# Reworking a Nanobody Against Thymocyte Nuclear Protein 1

The target is thymocyte nuclear protein 1, and the chain used here may be only one domain of it. The binder is a nanobody, a single antibody domain that reaches its target mainly through three loops, CDR1, CDR2 and CDR3. The structures and binding changes described below are all predictions from a computational model; none was observed in an experiment.

Target sequence: MRVVCVCFQEMKFSIDDLAAAPNQTSCWDGVRNYQARNMMRDKMKAGDLGFFYHSSCPEPGIVGIVKVTKESYPDHSSWNKSSGHFDPRSVPESPIWFMVDVQLVRRLSRLISLHELKGYSDELQGLRLIARGSRLSIQPVAPDHWHRILALE

Starting binder sequence: QVQLQESGGGLEQAGDSLRLSCAASGLTFEEYIDGWFRQAPGKEREFVAYILSSDGETYYTNSVKGRFTISRDNAKNTVYLQMNSLKPEDTAVYYCARDPDGGTGTEESDYDYWGQGTQVTVSS

Here is the predicted structure of the unmutated complex.
Amino acid sequence: MRVVCVCFQEMKFSIDDLAAAPNQTSCWDGVRNYQARNMMRDKMKAGDLGFFYHSSCPEPGIVGIVKVTKESYPDHSSWNKSSGHFDPRSVPESPIWFMVDVQLVRRLSRLISLHELKGYSDELQGLRLIARGSRLSIQPVAPDHWHRILALE
Amino acid sequence: QVQLQESGGGLEQAGDSLRLSCAASGLTFEEYIDGWFRQAPGKEREFVAYILSSDGETYYTNSVKGRFTISRDNAKNTVYLQMNSLKPEDTAVYYCARDPDGGTGTEESDYDYWGQGTQVTVSS
């Protein structure tokens, strides 16, 4: 079972939005980073778990746990000029961008903020989420880091 | 830290070919993007081509598609730009760049490491 950190801009798609979705499940469209695309397309499997992380907000951090319910498929929003995720390089016969479906497993009992996580840098050594300048929307989480972060809850 | 050094620039006639090289040294990354950009006199620097380290996918700006080929030699940690059917409008300083975070490929601001540039001049 693979574990990941799934980063969403809170103002665009929050854990509350996911919780309100049908079956608490949503497609994760709009990923436009090749490293994240490769993770979705090539590595993520149904049943994989992840942290739901709020970014681009006053207090960024982990707020919940999700699971992958549908493995990668072409991100059709890349072809829609009126979407916020249009990319003219991507065409239906040769798609560049992919998405997965994620389902809410549970909310955390509290926010585990990025600030708090950086205070555990020794225990979380190598975690890309807390690395300086990280901008990845998906990143792997080592099993040891997964358990240590959950222990903060 | 990655250091990038372009070579192979020069003066060519329209219709000629030229191959640019970009040797990389320093830290290695698992997944990254290597790109070529160019800046013509009096113009902003523009995207030319990129190649993914992960599987070798490439993309080209429309004005060079079919004429230029980006490639890499992993053993030499070197990326190349083969420039065929040169036109005077290809005259520019050519820069190689590396995006260690695997961004979009075409956005200049995603690239953290840049070479010093090599001049390509194409006379009519």

Residues in both chains are numbered sequentially from the first one shown.

The site on the target combines a helical stretch (Y34, Q35, R37, N38 and R41) with loop residues R32, N33, R89, W97, R135 and L136. It is rich in arginine, so it carries considerable positive charge, and Y34 offers an aromatic surface among those charges.

In the starting model, the binder's I33 (CDR1) and its Y50 and L52 (CDR2) packed against target Y34, and Y50 also hydrogen-bonded to Y34 and R89. Elsewhere in CDR2, S54 hydrogen-bonded to N38, D55 formed a salt bridge with R41, E57 paired with R37 and R41, and Y59 packed on R89. In CDR3, D101 formed a salt bridge with R128, the backbones of D101 and G102 hydrogen-bonded to N33, and G102 and G103 made backbone-to-backbone hydrogen bonds with the Y34–Q35 stretch. T104 reached R89 through its backbone, and T106 packed on the same arginine.

Each trial below is compared with the current lead, meaning the best design up to that point. The first lead is the starting binder.

## 1. Y50E

Here Y50E was examined. Binding to the target was predicted to be diminished by it, so the starting binder remained the current lead. Y50, in CDR2, had packed on target Y34 and hydrogen-bonded to Y34 and R89. With glutamate there, the model found no placement it could trust, so the new contacts cannot be read. A likely reason is the loss of the aromatic ring that had rested on Y34; a negative charge near R89 apparently did not make up for it.

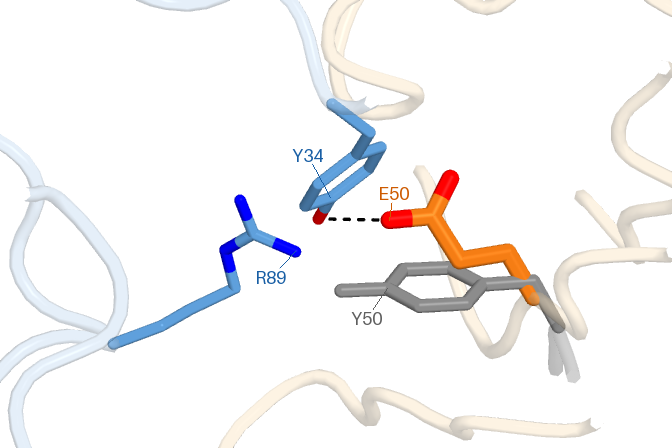
Y50E beside target residues Y34 and R89, with the old side chain in gray, the new one in orange and the target's residues in blue. Dashes in these pictures mark polar contacts in a single prediction; the description keeps to bonds found in a majority of the models.

## 2. Y59I and D101R

The way I see it, the pair Y59I and D101R was a predicted loss for binding, and the current lead stood. In CDR2, Y59 had packed on target R89. In CDR3, D101 had paired with R128 and hydrogen-bonded to N33 through its backbone. The variant had no reliable modelled pose. D101R replaced a negative charge with a positive one close to target arginines, which probably caused repulsion, although the trial cannot separate its effect from that of Y59I.

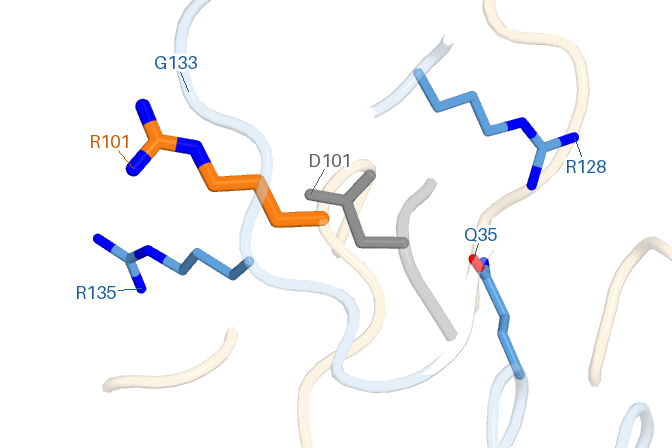
D101R with target residues Q35, R128, G133 and R135.

## 3. E31H, L52V and G102E

For the binder in complex with the target, the variant carrying E31H, L52V and G102E was predicted to be affinity-reducing, and it was set aside. E31 (CDR1) had made only marginal contact with target Q35 and N38. L52 (CDR2) had packed on Y34, and G102 (CDR3) had hydrogen-bonded through its backbone to N33, Y34 and Q35. The model could not place the variant dependably. G102E may have mattered, since it put a bulky, charged side chain where there had been none, but the three mutations were not tested apart.

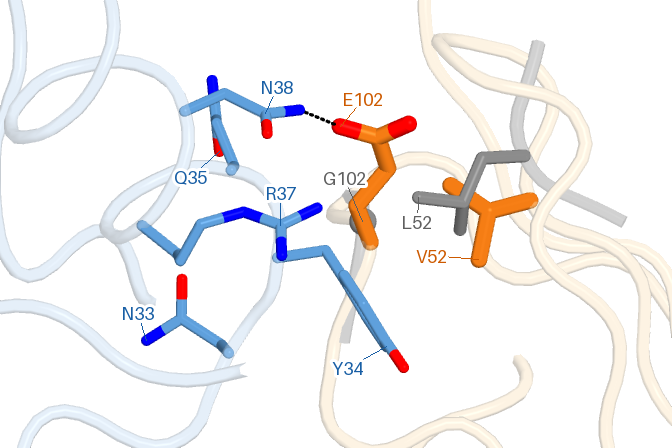
L52V and G102E with target residues N33, Y34, Q35, R37 and N38.

## 4. Y50Q, E57Y and Y59D

Relative to the current lead, the combination of Y50Q, E57Y and Y59D was predicted to make the interaction with the target weaker, and the lead did not change. All three positions lie in CDR2. Y50 had served target Y34 and R89, E57 had formed salt bridges with R37 and R41, and Y59 had packed on R89. Again no trustworthy pose emerged. E57Y removed a negative charge that had faced two arginines, a plausible contributor to a loss that belongs to the set as a whole.

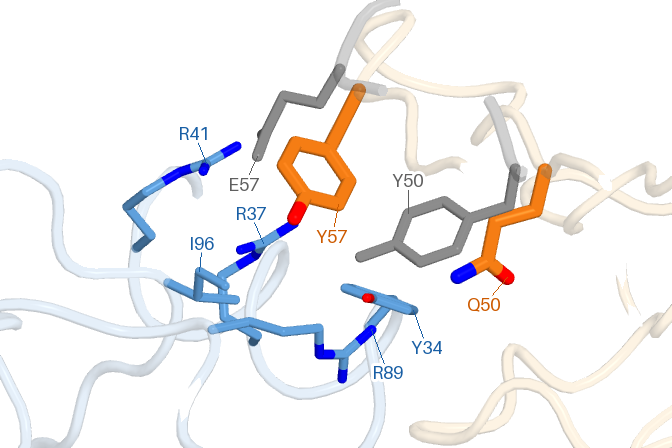
Y50Q and E57Y with target residues Y34, R37, R41, R89 and I96.

## 5. E31V and D101E

For the variant with E31V and D101E, binding to the target probably improved, according to the model, and it became the current lead. In CDR1, E31 had barely met target Q35 and N38, whereas V31 packed on Y34. In CDR3, D101 gave up its salt bridge with R128 and its backbone hydrogen bond to N33, while E101 packed on R135. The backbone hydrogen bond from G102 to N33 also disappeared. The nonpolar valine may suit the aromatic Y34 better than glutamate did, but the trial does not show which mutation brought the gain.

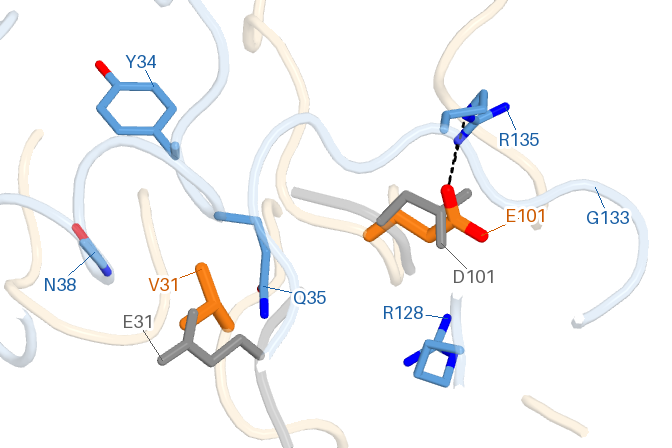
E31V and D101E with target residues Y34, Q35, N38, R128, G133 and R135.

## 6. T104S

In terms of binding the target, T104S presumably made the binder superior to the current lead, as the model ranked it, and it was carried forward. This CDR3 residue hydrogen-bonded to target R89 through its backbone both before and after the mutation. The one new contact was at a distance, where the binder's F29 now packed on R128. Serine is slightly smaller than threonine and keeps the hydroxyl group, so the change was mild, and the contacts at position 104 do not account for the gain.

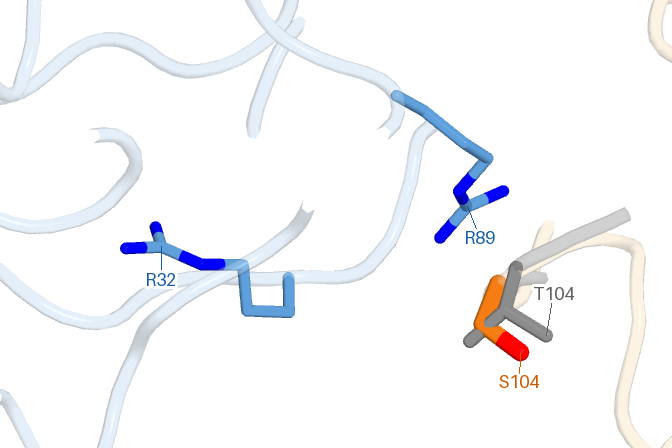
T104S with target residues R32 and R89.

## 7. V31D, E107P and E108L

Here V31D, E107P and E108L were examined together. Binding to the target was predicted to be enhanced by them, and the triple variant became the current lead. In CDR1, V31 had packed on target Y34, Q35 and N38, while D31 packed only on Q35. The CDR3 positions 107 and 108 had no steady contact with the target before or after. S104 gained a side-chain hydrogen bond to R89, but F29 lost its packing on R128, and the salt bridges from E30 to K43 and from D99 to R135 were lost. With more contacts lost than gained, the interface does not explain the improvement.

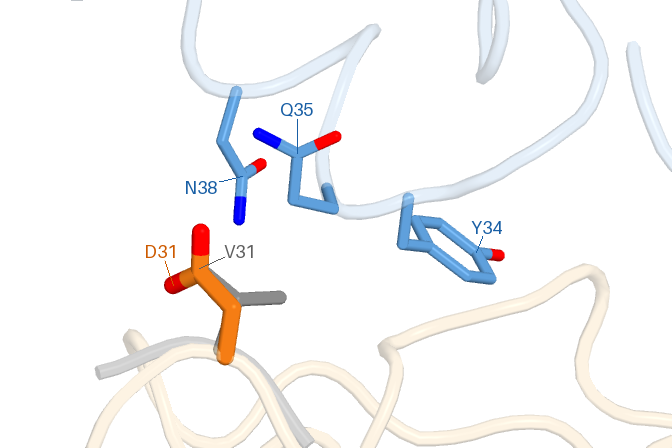
V31D with target residues Y34, Q35 and N38.

## 8. I33R

The way I see it, I33R was a large predicted loss for binding, and the current lead was kept. I33, in CDR1, had packed its nonpolar side chain on target Y34. The model gave arginine no dependable placement. As the only mutation, I33R bears the loss itself, probably because it put a long, charged side chain in a nonpolar contact on an already positive surface.

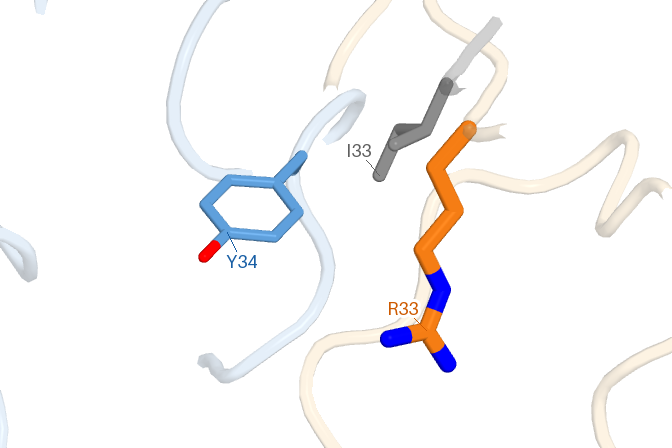
I33R beside target residue Y34.

## 9. Y50F, G102V and G103S

For the binder in complex with the target, the variant with Y50F, G102V and G103S was predicted to be strongly affinity-reducing, and it was dropped. Y50 had packed on target Y34 and hydrogen-bonded to Y34 and R89; G102 and G103, in CDR3, had joined their backbones to Y34 and Q35. No confident arrangement was found for the variant. Phenylalanine keeps the ring but lacks the hydroxyl, so lost hydrogen bonding may have contributed, alongside whatever the two glycine replacements did.

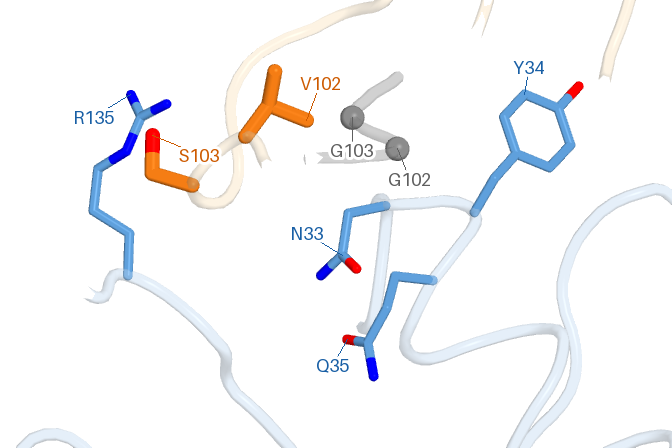
G102V and G103S, laid onto the earlier design's pose, with target residues N33, Y34, Q35 and R135.

## 10. Y50L, E57K and S104G

Relative to the current lead, Y50L, E57K and S104G together were predicted to make the interaction with the target much weaker, and the lead held. Y50 had contacted target Y34 and R89, E57 had paired with R37 and R41, and S104 had hydrogen-bonded to R89 through both backbone and side chain. The variant's pose was too uncertain to interpret. E57K turned an attractive charge into one likely to repel the two arginines, though the other mutations also removed polar groups.

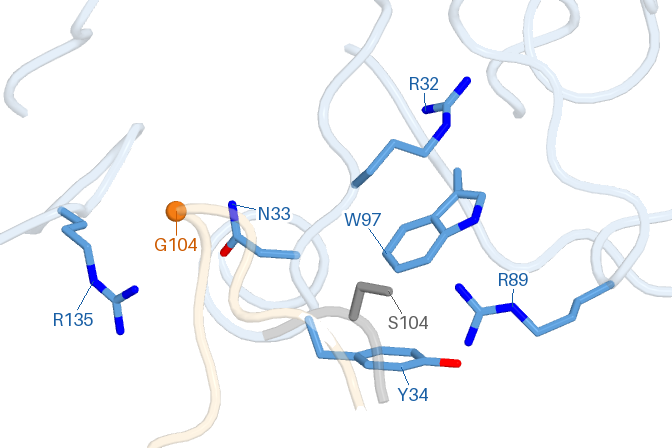
S104G, laid onto the earlier design's pose, with target residues R32, N33, Y34, R89, W97 and R135.

## 11. E57N, E101Q and T106L

For the variant with E57N, E101Q and T106L, binding to the target probably persisted about unchanged, by the model's estimate, so the current lead was not replaced. N57 no longer held target R37 and R41. In CDR3, E101 had only grazed Q35, R135 and L136, while Q101 hydrogen-bonded to the backbone of G133 and R135 and packed on S134 and R135. L106 still packed on R89, as T106 had. S104 lost its side-chain hydrogen bond to R89, while D99 and D112 gained salt bridges with R135. The new contacts may have offset the lost ones.

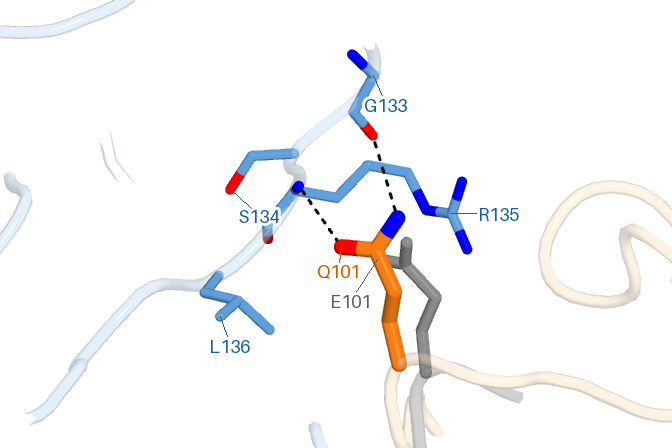
E101Q with target residues G133, S134, R135 and L136.

## 12. D31E, S54G and T106F

In terms of binding the target, D31E, S54G and T106F presumably made the binder far inferior to the current lead, on the model's ranking, and the lead stayed. E31 kept the packing on target Q35 and added a hydrogen bond to N38. S54, in CDR2, had hydrogen-bonded to N38, but G54 made no steady contact. F106 still packed on R89, yet S104 lost its side-chain hydrogen bond there. Glycine has no side chain to replace serine's polar contact, which may explain part of the drop.

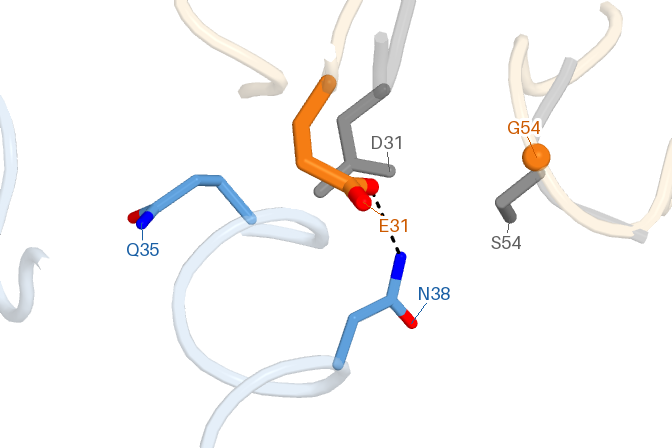
D31E and S54G with target residues Q35 and N38.

## 13. G103I

Here G103I was examined. Binding to the target was predicted to be greatly diminished by it, and the current lead remained. This CDR3 residue kept its backbone-to-backbone hydrogen bond with target Y34, and I103 added packing on N33 and R135. D112 also gained a salt bridge with R135. Against that, S104 lost its side-chain hydrogen bond to R89, and T106 its packing there. The bulkier side chain probably disturbed neighboring contacts that were worth more than the ones it made.

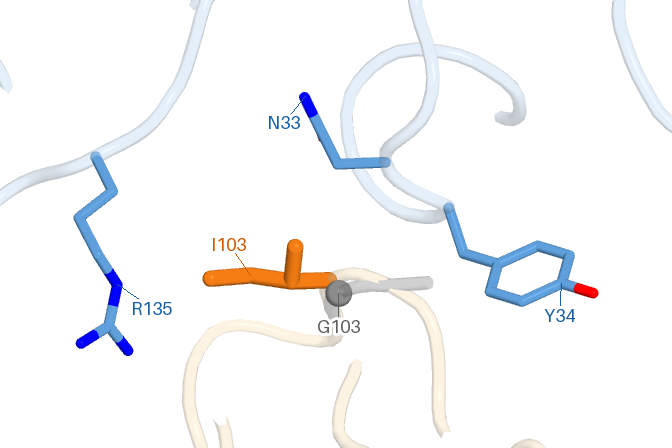
G103I with target residues N33, Y34 and R135.

## 14. S54E and G103S

The way I see it, S54E with G103S was a large predicted loss for binding, and the pair was not adopted. S54 had hydrogen-bonded to target N38, which E54 barely reached. S103 preserved the backbone link to Y34, but S104 lost its side-chain hydrogen bond to R89, and T106 its packing on that residue. Glutamate, larger and charged, seems a poor substitute for serine beside N38, though the share of each mutation is unknown.

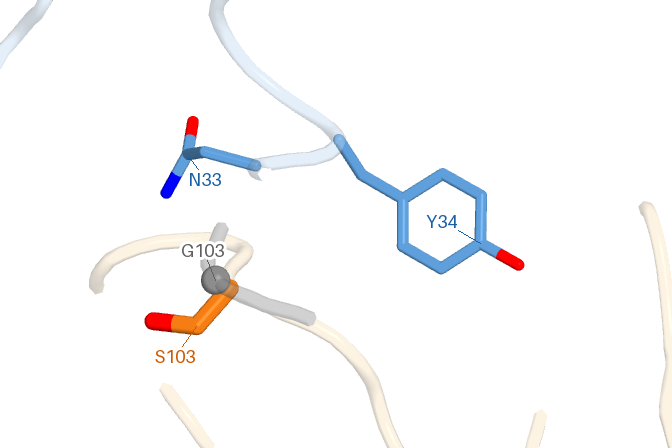
G103S with target residues N33 and Y34.

## 15. D31E and T106Y

For the binder in complex with the target, the variant with D31E and T106Y was predicted to be affinity-reducing, and the current lead was retained. D31 had packed on target Q35, whereas E31 made only glancing contact with Q35 and N38. T106 had packed on R89, which Y106 hardly met, and S104 lost its side-chain hydrogen bond to the same arginine. The much larger tyrosine may have fitted poorly near R89, but D31E could have contributed as well.

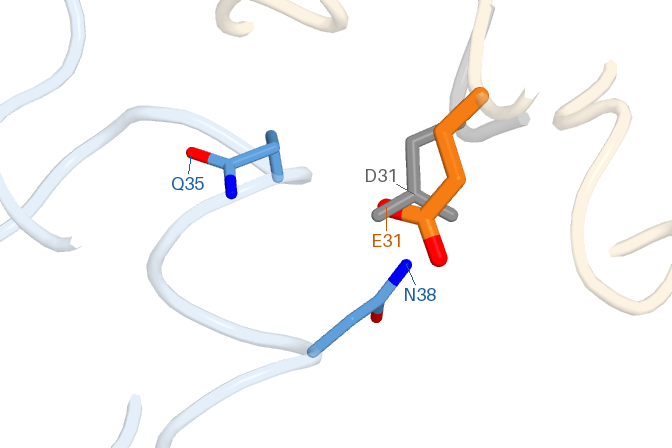
D31E with target residues Q35 and N38.

## 16. L52Y

Relative to the current lead, L52Y was predicted to make the interaction with the target much weaker, and it went no further. L52, in CDR2, had packed on target Y34. The model could not settle on a pose for tyrosine. Because nothing else changed, the loss belongs to this mutation, and the likely cause is that the larger, more polar side chain did not fit where leucine had.

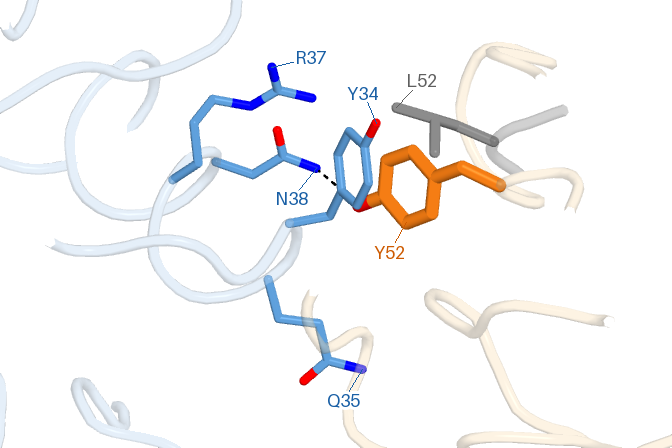
L52Y with target residues Y34, Q35, R37 and N38.

## 17. I33A, S54I and L108P

For the variant with I33A, S54I and L108P, binding to the target probably deteriorated, and the model made the drop a large one; the current lead stood. I33 had packed on target Y34 and S54 had hydrogen-bonded to N38, while L108 had no steady contact to lose. The variant's pose was unreliable. Alanine offers less nonpolar surface than isoleucine, and this may have weakened the contact with Y34, but the loss is shared among the three.

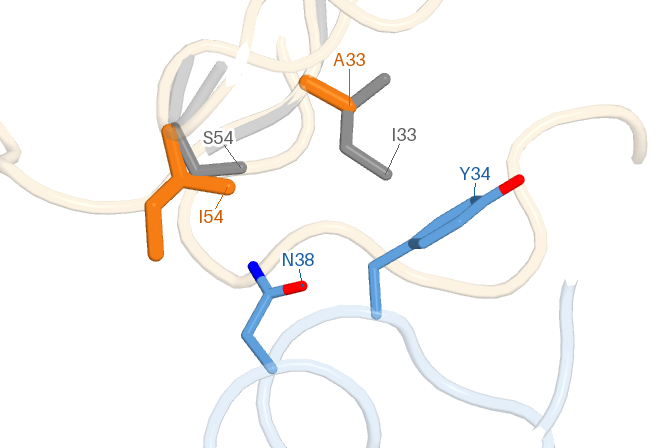
I33A and S54I, laid onto the earlier design's pose, with target residues Y34 and N38.

## 18. L52I, S54I and S109E

In terms of binding the target, L52I, S54I and S109E presumably made the binder far inferior to the current lead, as predicted, and the lead was unchanged. I52 still packed on target Y34, but I54 barely touched N38, where S54 had hydrogen-bonded. Position 109 had no steady contact either way. F29 gained packing on R128, and S104 lost its side-chain hydrogen bond to R89. Isoleucine's side chain cannot hydrogen-bond, a likely part of the loss.

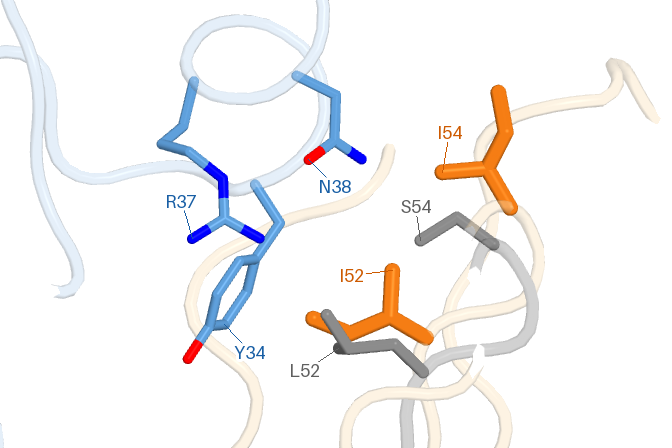
L52I and S54I with target residues Y34, R37 and N38.

## The final design

The best design overall was the one from trial 7. It differs from the starting binder by E31D, D101E, T104S, E107P and E108L, and was predicted to bind far better.

Final binder sequence: QVQLQESGGGLEQAGDSLRLSCAASGLTFEDYIDGWFRQAPGKEREFVAYILSSDGETYYTNSVKGRFTISRDNAKNTVYLQMNSLKPEDTAVYYCARDPEGGSGTPLSDYDYWGQGTQVTVSS

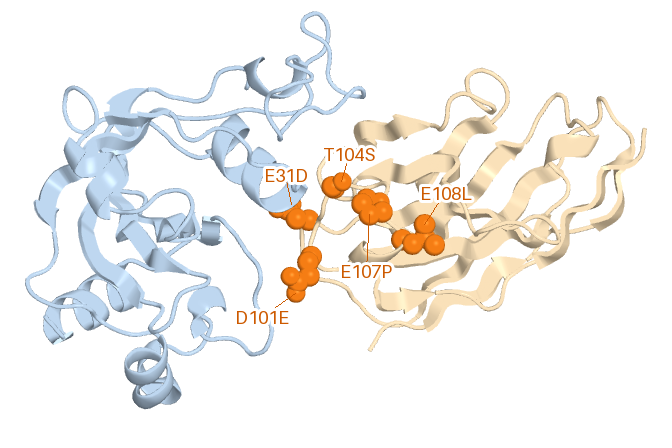
The whole final complex, with the target in pale blue, the binder in pale orange and the side chains that differ from the start as orange spheres.

## What this target wants from a binder

The predictions favor a nonpolar and aromatic cluster over target Y34. Position 33 wants a sizeable nonpolar side chain: arginine alone was very costly, and alanine failed in company. Position 52 favors leucine, since tyrosine alone was also very costly, and valine and isoleucine appeared only in losing combinations. Position 50 favors tyrosine, which offers both a ring and a hydroxyl. Glutamate alone lost there, and glutamine, phenylalanine and leucine lost alongside other changes.

Around this cluster, the predictions favor small polar or negative groups. Serine at 54 suits N38; glycine, glutamate and isoleucine all fell in losing sets. D55 faces R41 but was never varied. E57 faces R37 and R41, and tyrosine and lysine there lost in combination, yet asparagine was tolerated in a set that gained contacts elsewhere, so this charge may be replaceable. Y59 packs on R89, and both variants that changed it lost.

In CDR3, glycine is favored at 103, where isoleucine alone was very costly, and probably at 102, where every replacement came in a losing group. Serine at 104 beat threonine on its own. Threonine at 106 is a safe choice: leucine was tolerated in combination, while the variants with phenylalanine and tyrosine lost. Position 101 accepted glutamate in a winning pair and glutamine in a neutral set, but arginine came with a loss. Position 31 is less settled, although aspartate belongs to the best design and both variants that returned it to glutamate lost.

What to avoid, on these predictions, is added positive charge facing the arginines, bulk at the CDR3 glycines, and any trade of the Y34 cluster for charge. The gains that came with changes at 107 and 108, which do not steadily touch the target, are a reminder that contacts alone do not explain every result.